# Nanobody mutations at the surface of an ArnR1-like winged helix domain

The target is an ArnR1-like winged helix-turn-helix domain-containing protein from Methanocella arvoryzae, possibly represented here by a single domain. Its binding site spans a helical surface, a strand and the adjoining loop.

Target sequence: MKNLDKAIAGKLRAYGDIIYHSMIRSQARRKILLDLKRNGPGNTTDLSTRTGYHYSNTRGALVGNGEKYDSELSLVTTGLANADPGTKEIIYSLTPTGEEVANIVEQIWDN

Starting nanobody (VHH): QVQLQESGGGLVQAGGSLRLSCAASGNTSSILVMGWYRQAPGKEREFVAGIGNGGTRYADSVKGRFTISRDNAKNTVYLQMNSLKPEDTAVYYCAAYSAGDDPMYWGQGTQVTVSS

Every structure described, and every gain, loss or absence of change, is a computational estimate rather than a measurement. Numbering is sequential along each chain and follows no antibody scheme. All mutations are in the binder, and each trial is compared with the baseline, the best design up to that point.

## CDR2 and CDR3 near the target's Pro85 and Arg59

Trial 1 introduces p.Ile51Val in CDR2, where isoleucine only grazes the target's Pro85. The mutation likely leaves complex formation unaffected, and the baseline stays. Valine makes the same marginal contact, suggesting that the missing methyl group contributes little.

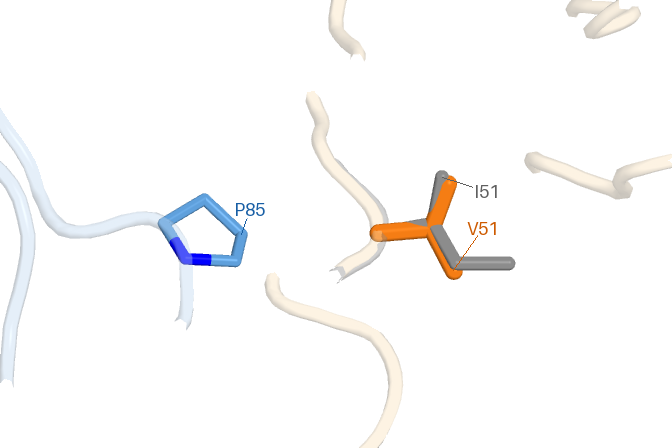
p.Ile51Val beside target Pro85, with the old side chain gray, the new one orange and target residues blue, as in all close-ups. Dashes in these pictures mark polar contacts in a single prediction; a bond that most other predictions lack is treated as absent in the text.

Trial 2 tests p.Gly52His, at a glycine lightly touching the target's Ala83, Asp84 and Pro85. With histidine in place, predicted engagement is far worse, and the mutation is dropped. No reliable pose emerges, possibly because a ring cannot fit so close to the target strand.

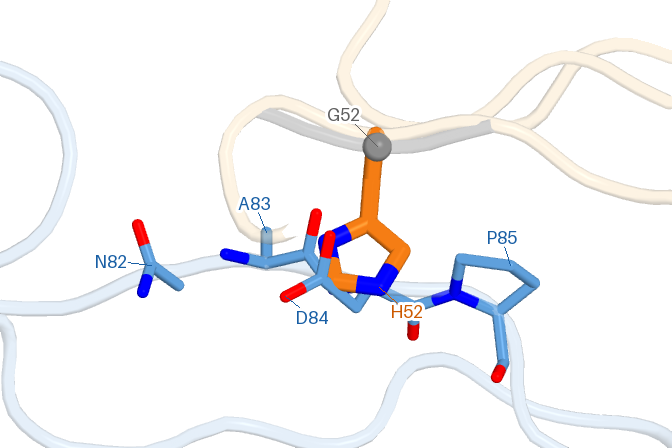
p.Gly52His laid onto the earlier design's pose, with target Asn82, Ala83, Asp84 and Pro85.

Trial 3 makes p.Ala99Val in CDR3, where the alanine backbone hydrogen-bonds to the target's Arg59. The modeled complex is destabilized, so alanine stays. The variant cannot be placed with confidence; a branched side chain may crowd the target's helical surface.

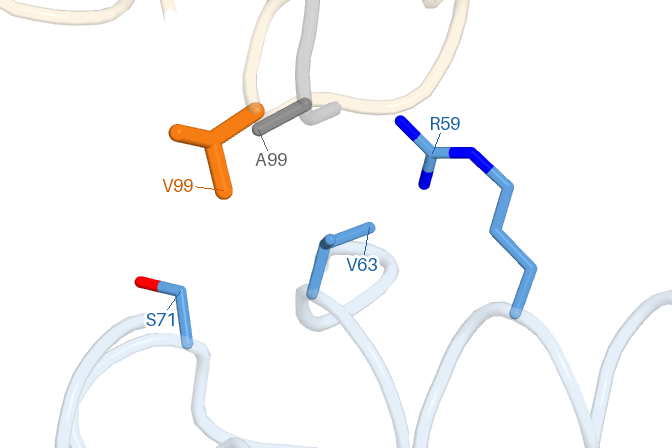
p.Ala99Val with target Arg59, Val63 and Ser71.

Trial 4 combines p.Arg57Leu and p.Asp102Ser. Arg57 rests on the target's Pro85 and Gly86 and hydrogen-bonds to Thr87 and the Gly86 backbone, while Asp102 forms a salt bridge with the target's Arg59. The pair is predicted to be strongly favorable for binding and enters the baseline.

Leu57 keeps the packing without the hydrogen bonds, and Ser102 has no persistent target contact. Leucine may suit the nonpolar proline ring, and exposed polar bonds often yield little because water competes for them. Neither mutation can be credited separately.

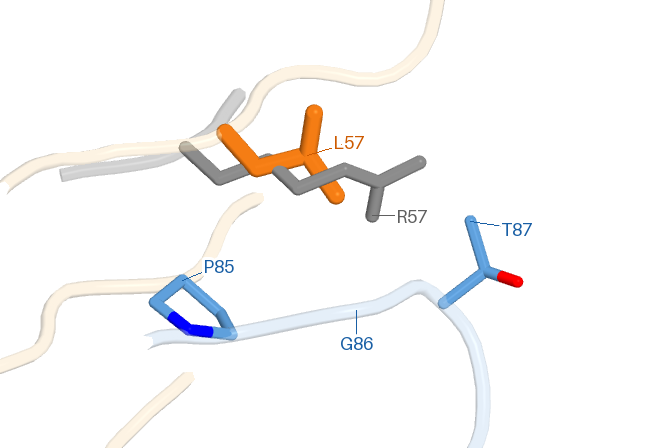
p.Arg57Leu with target Pro85, Gly86 and Thr87.

## CDR1 and CDR2 along the target strand

Trial 5 pairs p.Leu32Val with p.Gly54Arg. Leu32 in CDR1 lies against the target's Ile90, and the Gly54 backbone hydrogen-bonds to the target's Asp84. Together the mutations likely disfavor complex formation, and neither is kept.

Val32 instead contacts the target's Val76 and Ala83, while Arg54 retains the backbone bond and leans on Asn82. Binder Tyr37 loses its hydrogen bond to the target's Thr87 backbone, and binder Tyr97 leaves the target's Glu89. Either mutation could be responsible.

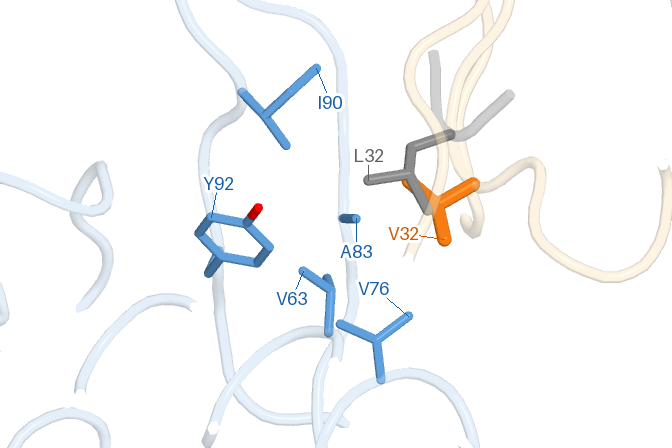
p.Leu32Val with target Val63, Val76, Ala83, Ile90 and Tyr92.

Trial 6 introduces p.Val33Lys, where valine sits against the target's Asp84, Pro85 and Ile90. With lysine, the target is predicted to be engaged far less well, and valine stays. No dependable pose is found. Despite the nearby aspartate, a long, charged side chain probably fits poorly in this largely nonpolar space.

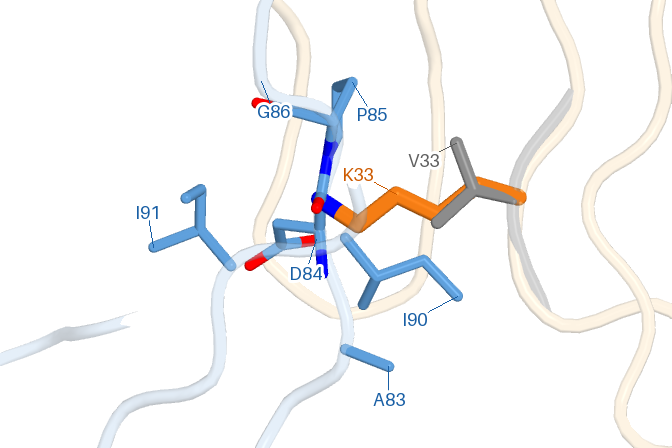
p.Val33Lys laid onto the earlier design's pose, with target Ala83, Asp84, Pro85, Gly86, Ile90 and Ile91.

Trial 7 tests p.Asn53Thr. Asn53 packs against the target's Asn82 and hydrogen-bonds to the Ala83 backbone through both side chain and main chain; its backbone also bonds to Asp84. The mutation stabilizes the modeled complex and is carried forward. Threonine preserves these bonds and replaces the Asn82 packing with a hydrogen bond. Its short, branched side chain may hold the hydroxyl in a good position along the strand.

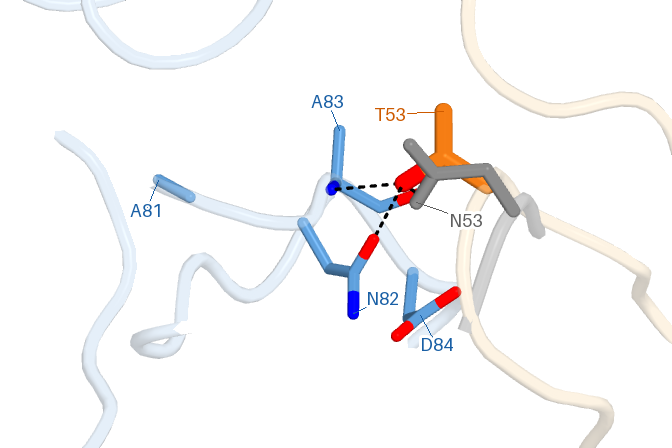
p.Asn53Thr with target Ala81, Asn82, Ala83 and Asp84.

Trial 8 makes p.Leu32Phe, with leucine now contacting the target's Val63, Ala83 and Ile90. The mutation is favorable for predicted binding and joins the baseline. Phenylalanine spans the target's Val63 and Val76. Binder Val33 picks up the target's Ala83, and binder Tyr97 gains contact with Pro85 and a hydrogen bond to the Gly86 backbone. The ring plausibly covers the hydrophobic patch better and helps seat the other loops.

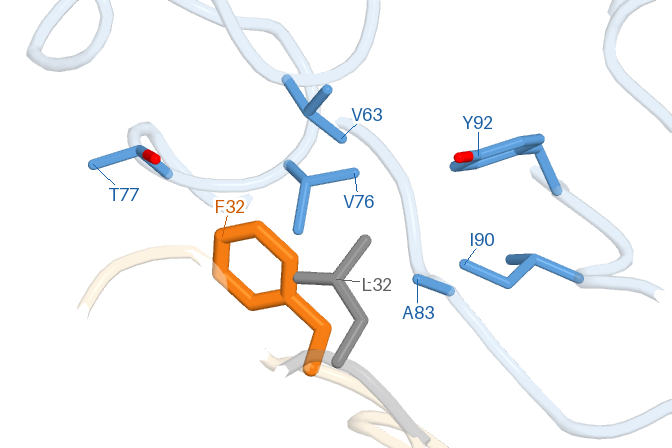
p.Leu32Phe with target Val63, Val76, Thr77, Ala83, Ile90 and Tyr92.

Trial 9 introduces p.Gly52Lys at the glycine skimming the target's Ala83, Asp84 and Pro85. It likely disfavors complex formation strongly and is discarded. As with histidine, the pose is unresolved. Similar results for a ring and a flexible chain point to lack of room.

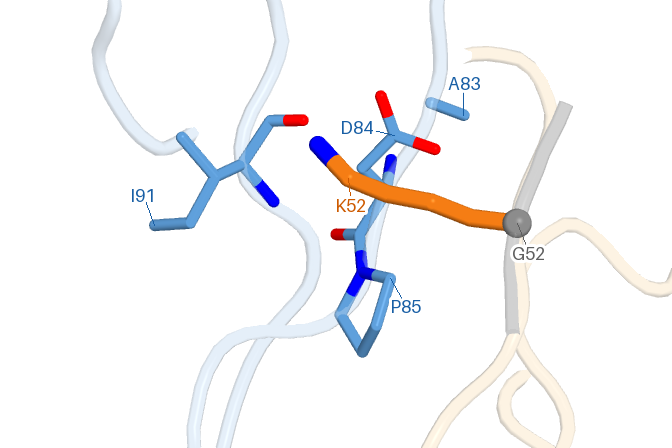
p.Gly52Lys laid onto the earlier design's pose, with target Ala83, Asp84, Pro85 and Ile91.

## The CDR3 edge and the surface around the target's Pro85

Trial 10 tests p.Asp101Glu, where aspartate only brushes the target's Tyr55. With glutamate in place, predicted engagement is worse, so aspartate remains. The local contact is equally faint, but binder Tyr37 and Phe47 both release the target's Thr87, and binder Tyr97 comes off Pro85. The local contacts do not explain these distant losses.

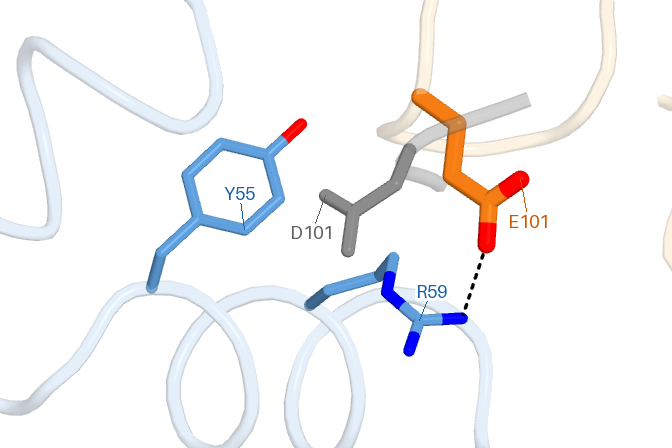
p.Asp101Glu with target Tyr55 and Arg59.

Trial 11 combines p.Val33Thr and p.Ser98Arg. Val33 nestles against the target's Ala83, Asp84, Pro85 and Ile90, while Ser98 barely reaches Ile90. When the pair is modeled, the complex is greatly destabilized, and both are dropped.

Thr33 hydrogen-bonds to the target's Ala83 backbone and still packs against Pro85 and Ile90. Arg98 lies near the target's Arg59, and binder Tyr97 loses Pro85, Gly86 and Glu89. Charge repulsion and added polarity at position 33 are both plausible causes, which this trial cannot separate.

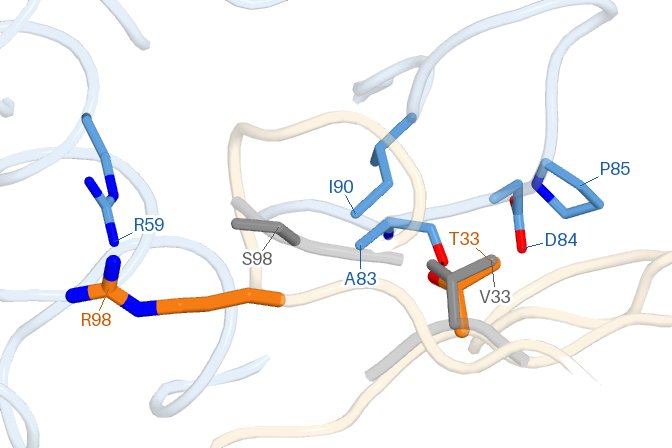
p.Val33Thr and p.Ser98Arg with target Arg59, Ala83, Asp84, Pro85 and Ile90.

Trial 12 makes p.Gly50Tyr, at a CDR2 glycine in slight contact with the target's Pro85. The mutation is predicted to be highly unfavorable for binding and is not kept. It yields no trustworthy pose, perhaps because tyrosine fills space that the target loop needs.

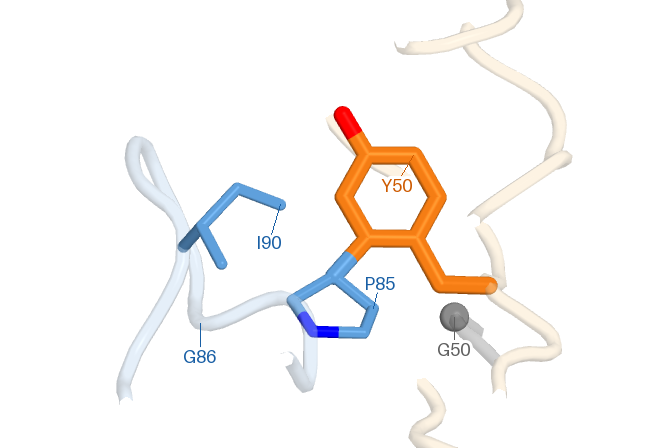
p.Gly50Tyr with target Pro85, Gly86 and Ile90.

Trial 13 introduces p.Val33Leu, replacing the valine that meets the target's Ala83, Asp84, Pro85 and Ile90. It likely disfavors complex formation by a wide margin, and valine stays.

Leucine keeps all but Ala83, and the pose shifts. Binder Phe32 gains the target's Ala83 and Ile90, and the binder's Gly100 backbone bonds to Arg59. However, binder Tyr37 and Phe47 lose the target's Thr87, and Tyr97 loses Pro85. Hydrophobicity alone appears insufficient here, since a somewhat larger side chain displaces the binder.

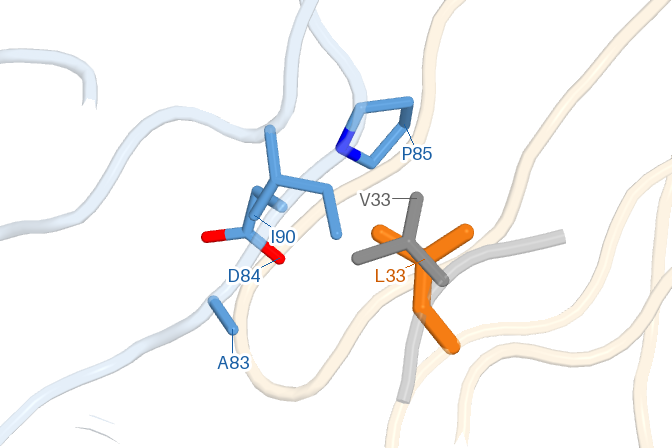
p.Val33Leu with target Ala83, Asp84, Pro85 and Ile90.

## The helical patch and the strand edge

Trial 14 tests p.Phe32Ile, where the ring covers the target's Val63 and Val76. With isoleucine, the target is engaged far worse in the prediction, so phenylalanine is retained. Isoleucine reaches both valines, yet binder Tyr37 and Phe47 detach from the target's Thr87, and Tyr97 from Pro85. A smaller, branched side chain may touch the same partners without supporting the same overall fit.

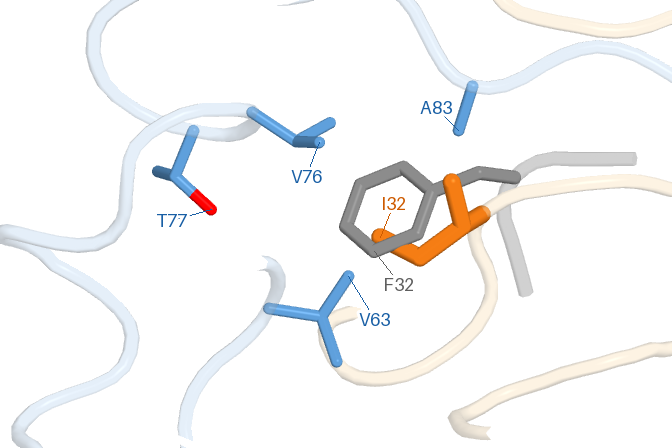
p.Phe32Ile with target Val63, Val76, Thr77 and Ala83.

Trial 15 makes p.Ile51Thr, at the isoleucine grazing the target's Pro85. The modeled complex is destabilized, and the baseline stands. Threonine's contact remains marginal. Binder Leu57 gains the target's Thr87, but binder Tyr97 loses Pro85 and Gly86. Because similarly sized valine is tolerated, polarity is the likelier cause, perhaps through disturbed packing beneath CDR2.

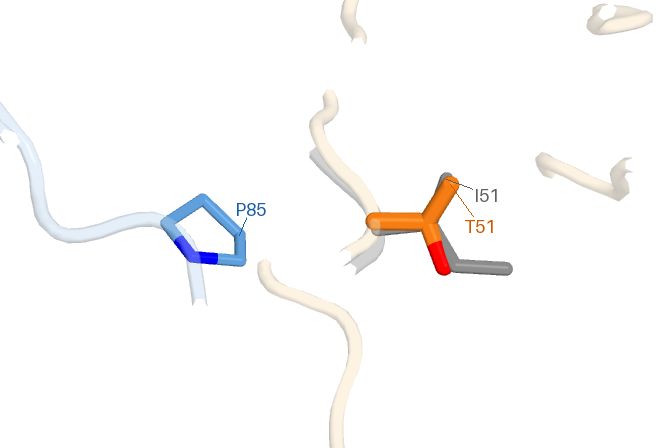
p.Ile51Thr with target Pro85.

Trial 16 pairs p.Ile51Met with p.Tyr97Val. Ile51 has only its light contact with the target's Pro85, whereas Tyr97 lies across Pro85, Glu89 and Ile90 and hydrogen-bonds to the Gly86 backbone. The combination is very unfavorable for predicted binding and is discarded.

Met51 still grazes the target's Pro85, and Val97 retains only Ile90. The pose moves: binder Phe47 meets Pro85, the Ser98 backbone bonds to the target's Arg59, and Tyr37 releases Thr87. Losing tyrosine's reach is a plausible explanation, although methionine may contribute.

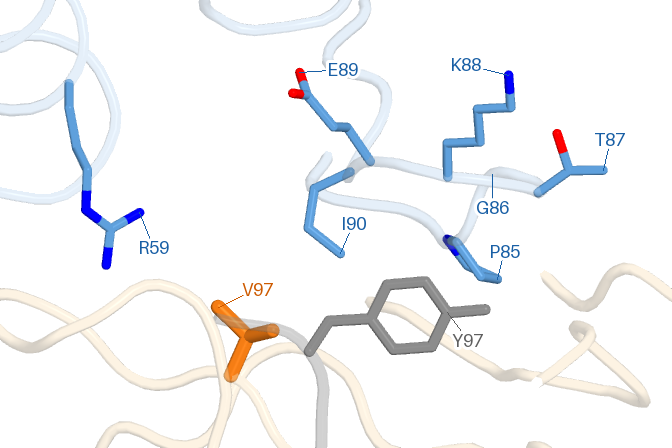
p.Tyr97Val with target Arg59, Pro85, Gly86, Thr87, Lys88, Glu89 and Ile90.

Trial 17 introduces p.Gly54Lys, where the glycine backbone bonds to the target's Asp84. It likely disfavors complex formation and is dropped. Lysine keeps that bond and rests on Asn82 without forming a salt bridge. Binder Tyr37 and Phe47 lose the target's Thr87, and Tyr97 loses Pro85, suggesting that a side chain here alters how the binder sits.

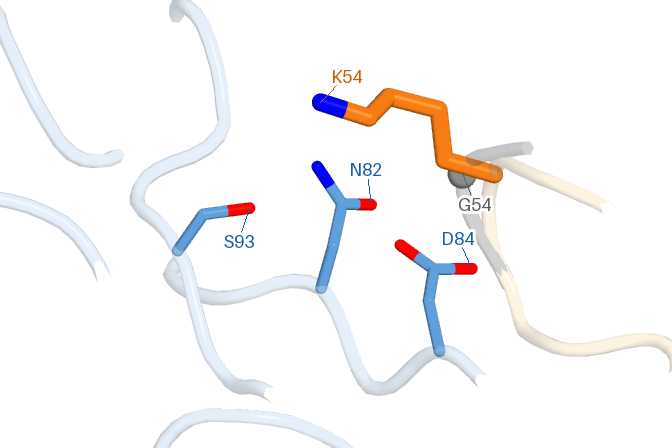
p.Gly54Lys with target Asn82, Asp84 and Ser93.

Trial 18 tests p.Phe32Tyr at the ring contacting the target's Val63 and Val76. With tyrosine, predicted engagement is about as good as the baseline's, which stays unchanged. Tyrosine preserves the packing and hydrogen-bonds to the target's Thr77, while binder Tyr97 gains Lys88. The ring seems to matter most, and the new bond may only repay the cost of removing water from the hydroxyl.

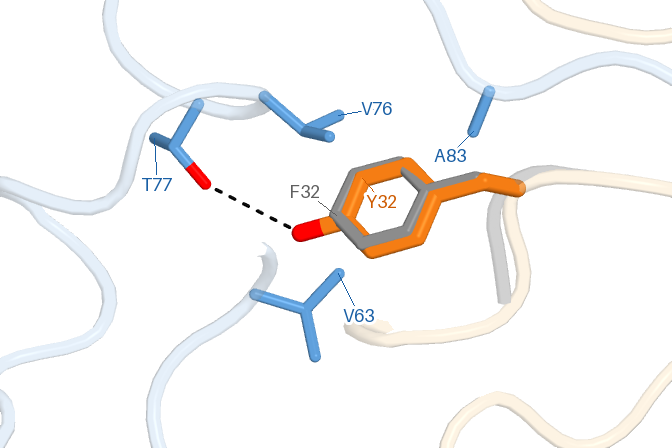
p.Phe32Tyr with target Val63, Val76, Thr77 and Ala83.

Trial 19 makes p.Gly54Ser, again at the glycine whose backbone bonds to the target's Asp84. Modeling shows a destabilized complex, and glycine stays. Serine keeps that bond, adds a side-chain bond to Asp84 and contacts Asn82, but the same Thr87 and Pro85 contacts disappear as with lysine. Since short and long replacements both fall behind, the turn may need glycine's backbone flexibility.

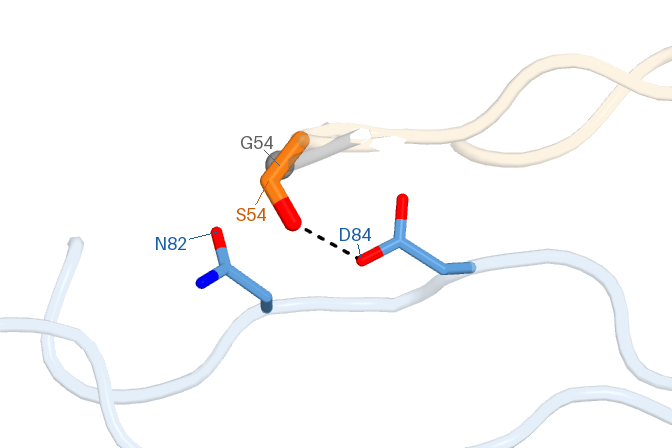
p.Gly54Ser with target Asn82 and Asp84.

## The assembled interface

The best design is the baseline established in trial 8, carrying p.Leu32Phe, p.Asn53Thr, p.Arg57Leu and p.Asp102Ser. It is predicted to bind far better than the starting nanobody, and its interface is modeled with confidence.

Final sequence: QVQLQESGGGLVQAGGSLRLSCAASGNTSSIFVMGWYRQAPGKEREFVAGIGTGGTLYADSVKGRFTISRDNAKNTVYLQMNSLKPEDTAVYYCAAYSAGDSPMYWGQGTQVTVSS

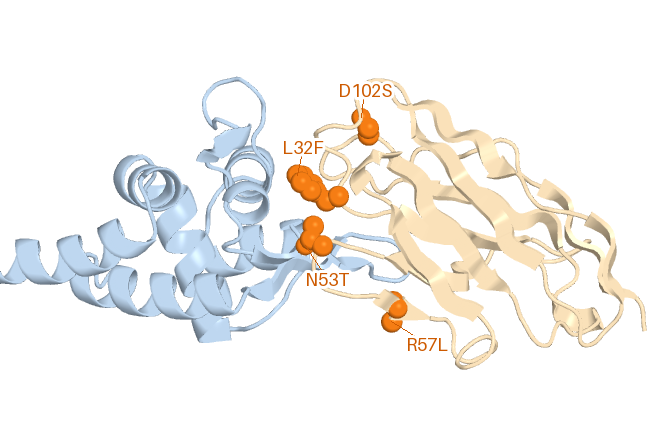
The whole final complex, with the target pale blue, the binder pale orange and side chains that differ from the start as orange spheres.

The predictions favor an aromatic ring, phenylalanine or tyrosine, at binder position 32 over the target's Val63 and Val76, and a compact valine at 33 against Ala83, Asp84, Pro85 and Ile90. Along the target strand, they favor threonine at 53, followed by the binder's Gly54 and Gly55, whose backbones bond to Asp84. Binder position 51 suits isoleucine or valine.

The target loop is held by the binder's Leu57, Tyr97, Met104 and framework residues Tyr37 and Phe47. Evidence for the side chains at 57, 97 and 102 comes only from paired mutations, but the salt bridge to the target's Arg59 appears dispensable.

The predictions argue against bulk at binder positions 33, 50, 52 and 99, isoleucine at 32, polarity at 51, replacing Gly54, lengthening Asp101 and, tentatively, positive charge near the target's Arg59. Above all, they favor preserving the fit around the target's Pro85 and Thr87, whose loss repeatedly accompanies weaker predicted binding even when a mutation adds a contact of its own.